The target is a bacterial C_GCAxxG_C_C family protein: MDYPHAEKACELFAGGMNCAQSVFAAFSDITGLDGEFALKISSSFGGGMGRMREVCGTCSAMFMVAGILYGLGENFTHEDKTAHYKRIQELASRFREKHDTIICRELLKGLSVTSTPEPEKRTAQYYKVRPCIKFVRTAAEILEEYIAENPQMHAVNAKS

The starting design is a 91-residue minibinder: SRQRRIVRELRRLLRMILEAAQNGDFERARKLMVRFLMALSELSPRHRFVETFAKAHFAILDMLLRYFNFGDEEAVREAIRDLRRYIRETQ

Predicted starting complex, target first:
């Protein structure tokens, strides 16, 4: 299987976007969102939610794309809600199979990283967090596979 | 060792990026930069050359941004000089 969106996500990350922006904006052709809007709304989730090192930004982006494509609108049943949360847990489970956790500080365990709001400068400390390109690729590949497997859920939202 | 193999691959990728820049093939340089960063992610953060390879990545990125946004050919010449130096420093 080819992964054009994962390739794009890695290009965005290597070009300076944060991990959440990279994954989220790479799928703009599928979500239909304006590129600038996609970058802005996803930017909060870099560094595991603004450098708090909580949920990995690549996972947050994966969940946001899934929300746009398959999520809950104005009118949903209890069963719809359950189905969507199961979907999110499935995506998270696939990520955990590759990397054991979805939590930024756990993914970066063994590296000296900070949680202050100041982004790291172009220094050796910055490059201690560079493993995130691997997480960008994983999240985008999972999402690409999931979309290929679930095309009819995509169409349901177009009818409401 | 694995680390020495990663260093050889990083140098090889820098030489390929240097060649792409010299030939004006900046789309190829950009794709190679992604491969370079992926390879760099496997190098130990304590490795003696990690900082030099990080500087190389940012020199490439700076060149690409200044060229694509402003047509800055001096940025290209500067990056070529810097990459030659970084390749030598990691021998």
């Amino acid at each position: 299987m080819d992964y054009p969106h994962a390739e794009k996500a890695c290009e965005l990350f290597a070009g300076g976007m944060n991990c959440a922006q990279s994954v989220f904006a790479a799928f703009s052709d599928i979500t239909g969102l304006d590129g600038e809007f996609a970058l802005k709304i996803s930017s909060s989730f870099g560094g595991g939610m603004g450098r708090m090192r909580e949920v990995c930004g690549t996972c947050s982006a994966m969940f946001m794309v899934a929300g746009i494509l398959y999520g809950l609108g104005e009118n949903f049943t209890h069963e719809d809600k359950t189905a969507h949360y199961k979907r999110i847990q499935e995506l998270a489970s696939r990520f955990r199979e590759k990397h054991d956790t979805i939590i930024c500080r756990e993914l970066l365990k063994g590296l000296s990283v900070t949680s202050t709001p100041e982004p790291e400068k172009r220094t050796a400390q910055y490059y201690k967090v560079r493993p995130c390109i691997k997480f960008v690729r994983t999240a985008a590949e999972i999402l690409e596979e999931y979309i290929a497997e679930n095309p009819q859920m995509h169409a349901v939202n177009a009818k409401s | 060792s694995r680390q020495r193999r990663i260093v050889r691959e990083l140098r090889r990728l820098l030489r390929m990026i240097l060649e792409a820049a010299q030939n004006g093939d900046f789309e190829r340089a950009r794709k190679l930069m992604v491969r370079f960063l992926m390879a760099l992610s496997e190098l130990s953060p304590r490795h003696r050359f990690v900082e030099t390879f990080a500087k190389a990545h940012f020199a490439i990125l700076d060149m690409l941004l200044r060229y694509f946004n402003f047509g800055d050919e001096e940025a290209v010449r500067e990056a070529i000089r810097d990459l030659r130096r970084y390749i030598r420093e990691t021998q």

The site joins two mostly helical stretches of the target, one around E11 and A14, the other from R122 to R137, rich in basic and aromatic side chains. The binder meets them with helices 2 and 3. Every structure and outcome here is computed, and none has been confirmed by experiment.

Binder L40, on helix 2, has no stable contact with the target. What does L40D do to predicted binding?

Result: It strengthens predicted binding, and this mutant becomes the current lead. D40 forms a salt bridge with target R130 and hydrogen-bonds to it through its own backbone, which may explain the gain. Elsewhere, binder D62 pairs with target R122, while binder H57 loses a hydrogen bond to target A14.

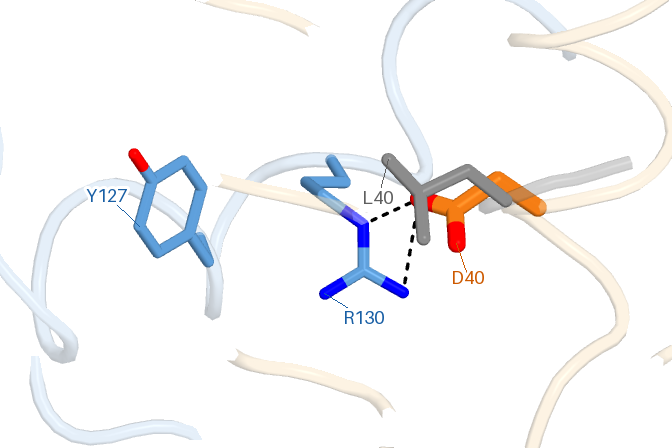
L40D beside target Y127 and R130, with the old side chain gray, the new one orange and target residues blue. Dashes in these pictures mark polar contacts in a single prediction; the text goes by what most predictions agree on, which may be fewer bonds.

Binder E42, on the same helix, now only grazes target K134. Will the target be bound less tightly after E42D?

Result: No, more tightly in the prediction, and we keep the substitution. D42 makes a salt bridge with K134, so the shorter side chain probably places its charge better.

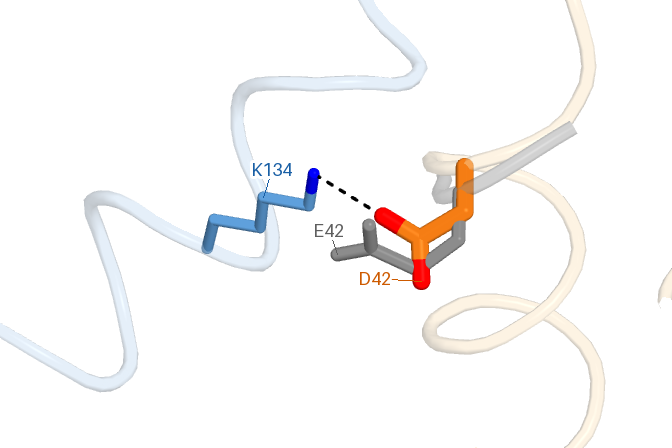
E42D beside target K134.

Binder F58, on helix 3, rests against target R122, T123 and Y126. Should we expect F58P to leave binding intact, or change it?

Result: Expect a large change for the worse. No reliable bound arrangement emerges, and F58 stays. Proline removes the aromatic surface and likely disrupts the helix too.

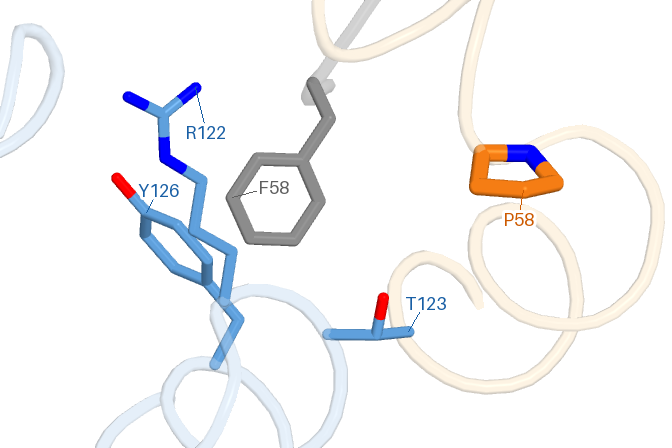
F58P laid onto the earlier design's pose, with target R122, T123 and Y126.

Binder K31, on helix 2, brushes target E11. In brief, what is the expected effect of K31S?

Result: Essentially none is expected, and the current lead stands. S31 makes no lasting contact, suggesting that the lysine's light touch contributes little.

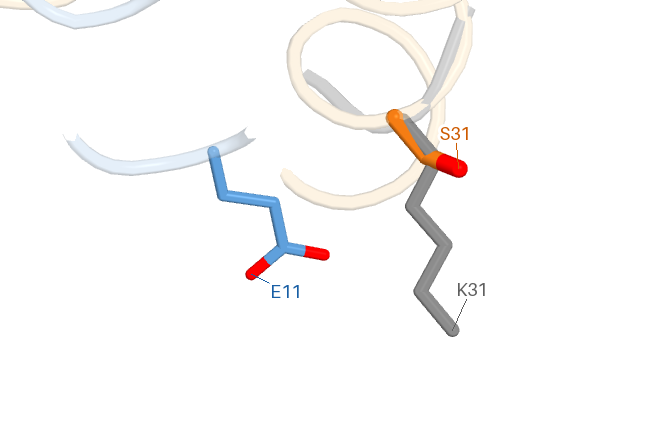
K31S near target E11.

Binder D40 holds target R130 by both side chain and backbone. How does the reversal D40L affect recognition of the target?

Result: Predicted recognition suffers, so D40 remains. Leucine scarcely reaches R130, and a new backbone hydrogen bond from binder S41 to target K134 apparently cannot compensate.

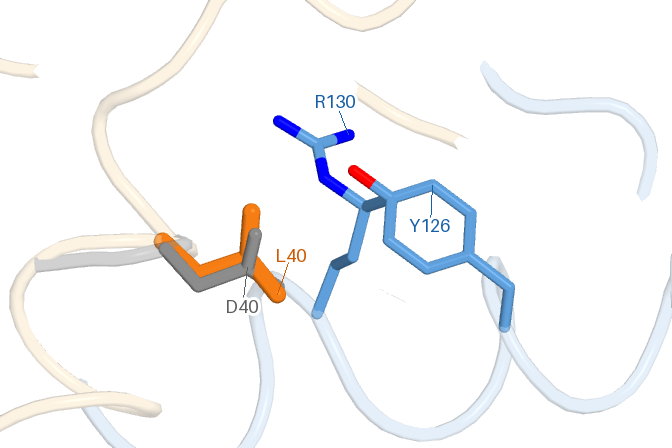
D40L beside target Y126 and R130.

Alanine also removes the charge that binder D40 offers target R130, but is smaller than leucine. What does D40A do to binding?

Result: Nothing notable; predicted binding holds steady, and the current lead keeps D40. A40 retains the backbone hydrogen bond to R130, and the salt bridge from binder D62 to target R122, absent since E42D, returns. The charge at position 40 thus seems dispensable, with small size or the backbone bond perhaps mattering more.

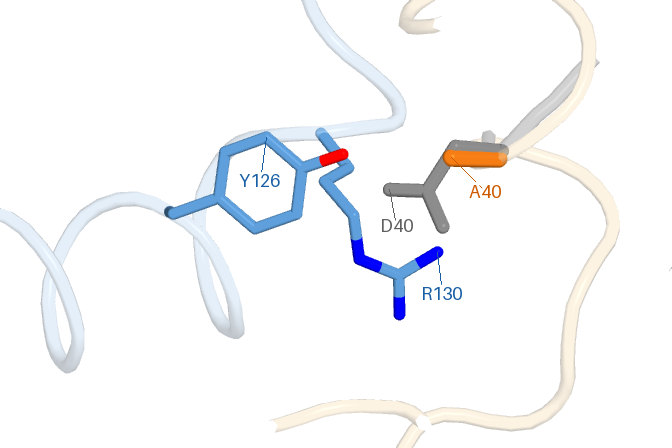
D40A beside target Y126 and R130.

On helix 2, binder L37 lies against target A14 and I133, and D40 engages target R130. Binder R84, on helix 4, has no regular target partner. Will the target be bound less tightly after L37F/D40L/R84K?

Result: Yes, less tightly as modelled, and the mutant is set aside. The binder shifts, F37 keeps the same partners, and neither L40 nor K84 holds the target. D40L is a plausible cause, since it hurts alone, but the others may contribute.

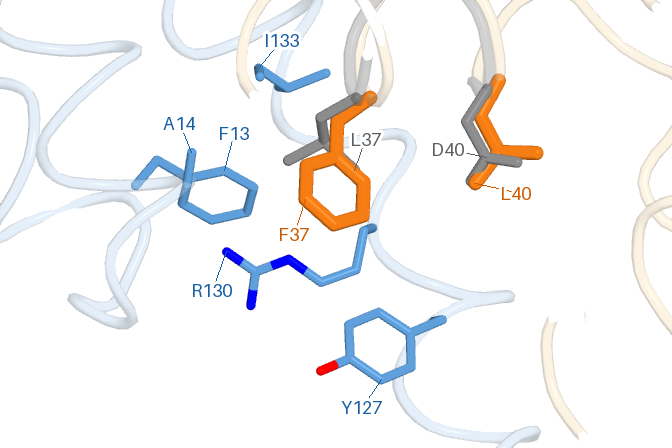
L37F and D40L among target F13, A14, Y127, R130 and I133.

Suppose the acidic binder residue paired with target R130 becomes basic. Should we expect D40R to preserve binding, or change it?

Result: The prediction changes for the worse, and D40 stays. The binder moves, and R40 hydrogen-bonds to the backbone of target Y127. Binder positions 40 and 43 both lose their bonds to R130, possibly through added bulk and charge repulsion.

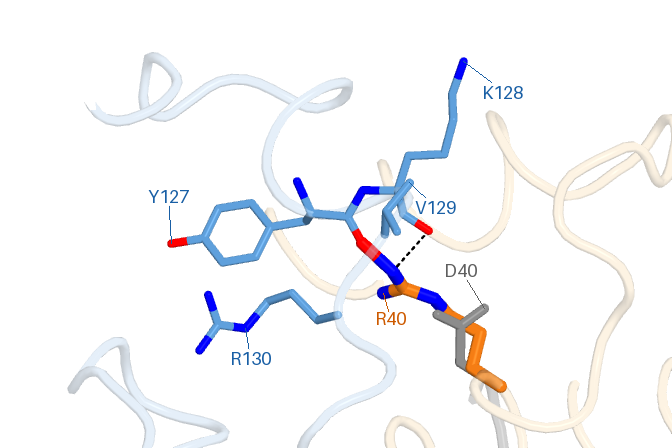
D40R beside target Y127, K128, V129 and R130.

Binder V50, on helix 3, leans on target Y127, while L37 covers target A14 and I133 and D40 holds target R130. What is the expected effect of L37F/D40P/V50L?

Result: It is expected to diminish binding greatly, and none is kept. The binder cannot be placed with confidence. Proline within helix 2 is a likely culprit, though this mutant does not isolate it.

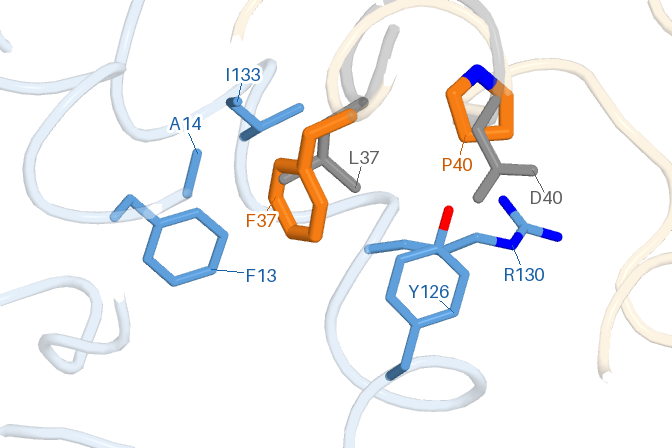
L37F and D40P with target F13, A14, Y126, R130 and I133.

Binder M38, on helix 2, nestles against target I133, K134 and R137. How does M38Y affect recognition?

Result: Modelled recognition suffers, so M38 remains. Tyrosine keeps those partners and even adds a hydrogen bond to R137, but binder L61 loses contact with target G15. A rigid ring may fit less comfortably than flexible methionine.

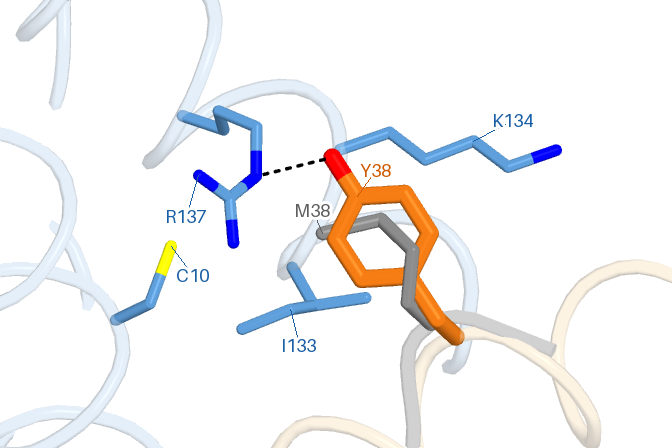
M38Y among target C10, I133, K134 and R137.

Binder M33, also on helix 2, sits against target A14. What does M33H do to binding?

Result: It strengthens computed binding and joins the current lead. H33 still meets A14, and binder D62 regains its salt bridge with target R122. That bridge also appears with D40A without a gain, so the contacts do not fully explain this result.

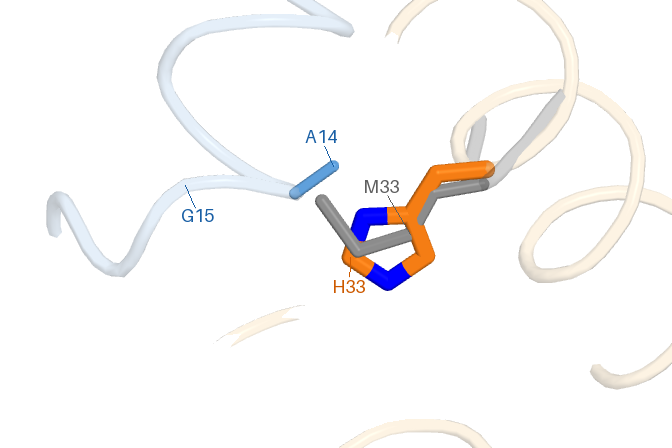
M33H beside target A14 and G15.

Binder R30, on helix 2, contacts target E11. On helix 3, L61 rests on target G15, which L65 just skims. Will the target be bound less tightly after R30K/L61A/L65R?

Result: No, it is predicted to be bound more tightly, and all three carry forward. K30 still meets E11, A61 grazes target A14, and R65 has no consistent partner. Binder S41 also loosens against target K134. These contacts offer no clear explanation, and no single substitution can take the credit.

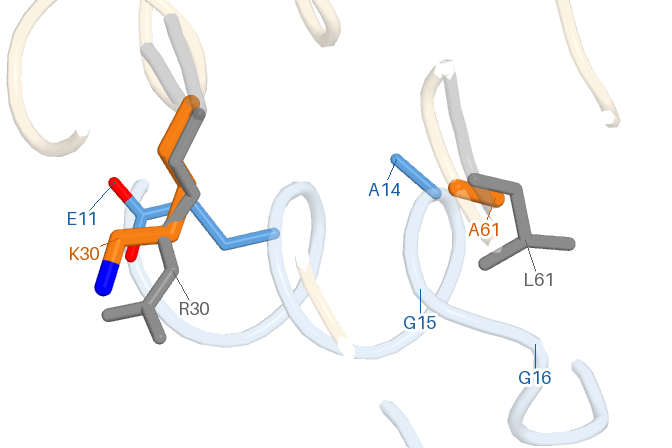
L61A and R30K with target E11, A14, G15 and G16.

Binder K30 lies against target E11. On helix 3, V50 contacts target Y127 and R130, and H57 contacts target A14 and Y126. Should we expect K30N/V50W/H57Y to leave binding intact?

Result: No, predicted binding is far worse, and the current lead stands. N30 hardly meets E11, W50 keeps only R130, and Y57 presses on R130 while hydrogen-bonding to the A14 backbone. Binder D40 loses its hydrogen bonds to Y126 and R130, so the larger rings may together crowd that region.

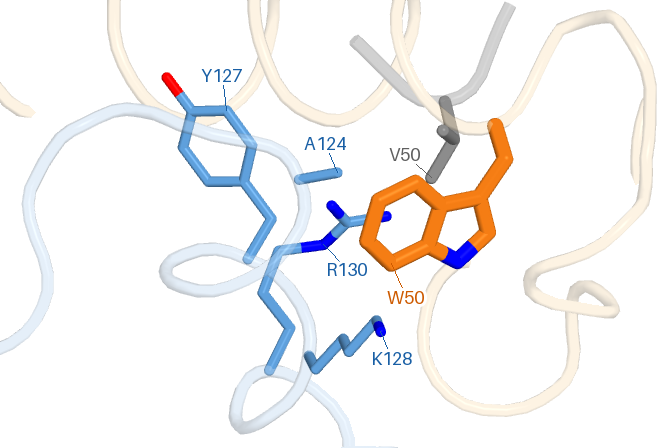
V50W beside target A124, Y127, K128 and R130.

Along helix 2, binder K31 brushes target E7 and E11, S41 lightly meets target R130, P131, I133 and K134, and D42 pairs with K134. What effect should we expect from K31Y/S41P/D42G?

Result: It is expected to diminish binding, and we drop it. Y31 just reaches E7, P41 just reaches R130, and G42 loses the salt bridge. Binder R35 pairs with E7 but approaches the like-charged target R137, and helix 3 loses some packing. Proline and glycine may also unsettle helix 2.

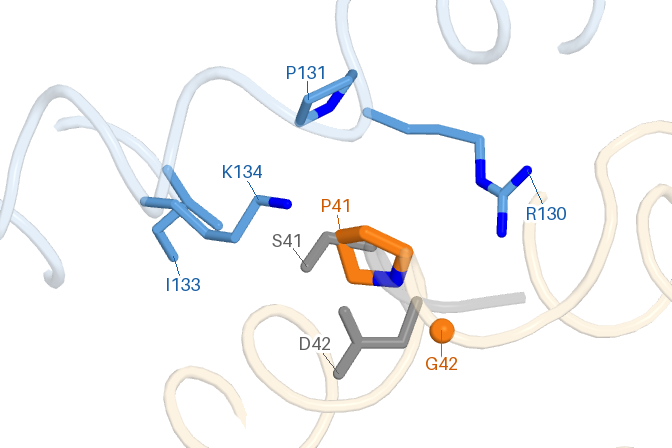
S41P and D42G with target R130, P131, I133 and K134.

Binder L18, on helix 1, makes no persistent target contact. How does L18I affect recognition?

Result: Predicted recognition looks essentially the same, and L18 stays. I18 is likewise unengaged, consistent with a mild substitution away from the interface.

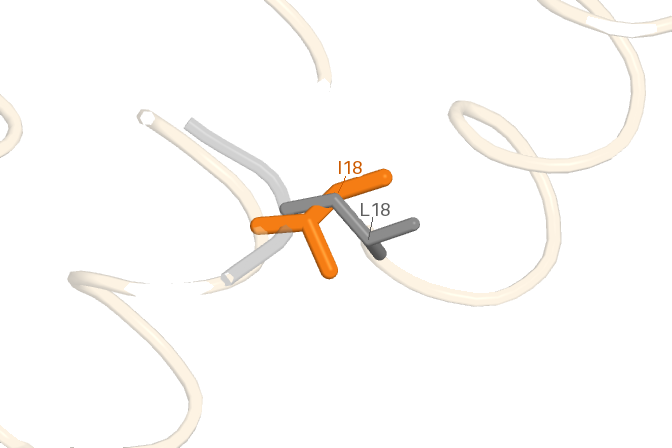
L18I, with no target residue close enough to draw.

Binder D40 now engages target Y126 as well as R130, whereas E9 on helix 1 and F68 on helix 3 lack stable target contacts. What does E9R/D40L/F68L do to binding?

Result: Predicted binding holds steady, and the current lead is unchanged. R9 and L68 remain unengaged, L40 only skims R130, and binder K30 leaves target E11. The contacts do not explain why leucine is tolerated here; the accompanying substitutions or the improved background may cushion it.

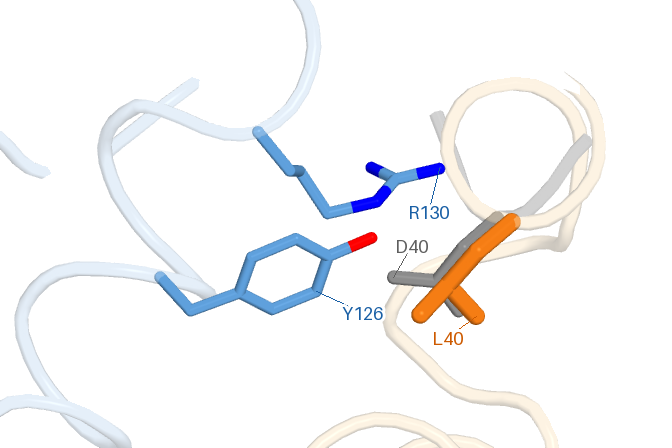
D40L beside target Y126 and R130.

The best design carries R30K/M33H/L40D/E42D/L61A/L65R and has a confidently predicted interface that ranks far above the start: SRQRRIVRELRRLLRMILEAAQNGDFERAKKLHVRFLMADSDLSPRHRFVETFAKAHFAIADMLRRYFNFGDEEAVREAIRDLRRYIRETQ

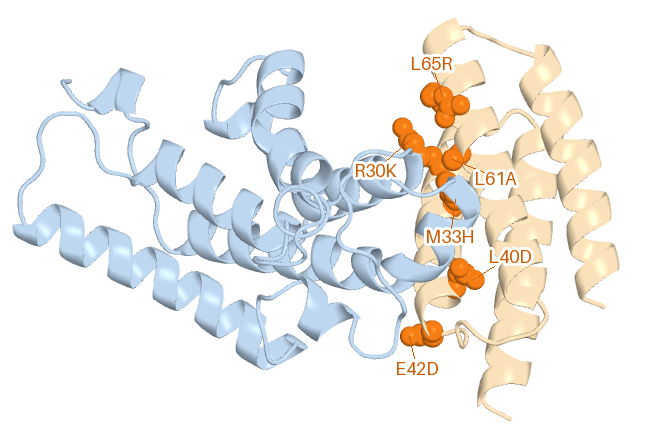
The final complex, with the target pale blue, the binder pale orange and side chains that differ from the start as orange spheres.

What does this target want from a binder? On helix 2, the predictions favor hydrophobic V34, L37 and M38 across target C10, A14 and I133, with histidine at 33 and a short acid at 42 for target K134. Position 40 favors aspartate or alanine, with its backbone bonded to target R130. On helix 3, the favored design sets V50, A54, H57 and aromatic F58 against target Y126 and Y127, with D62 facing target R122. K30, A61 and R65 are supported only as a group.

The predictions disfavor tyrosine at 38, arginine at 40, leucine there in some backgrounds, and the combination K30N/V50W/H57Y. They also argue against proline in either contact helix, since every mutant that introduces one fares worse.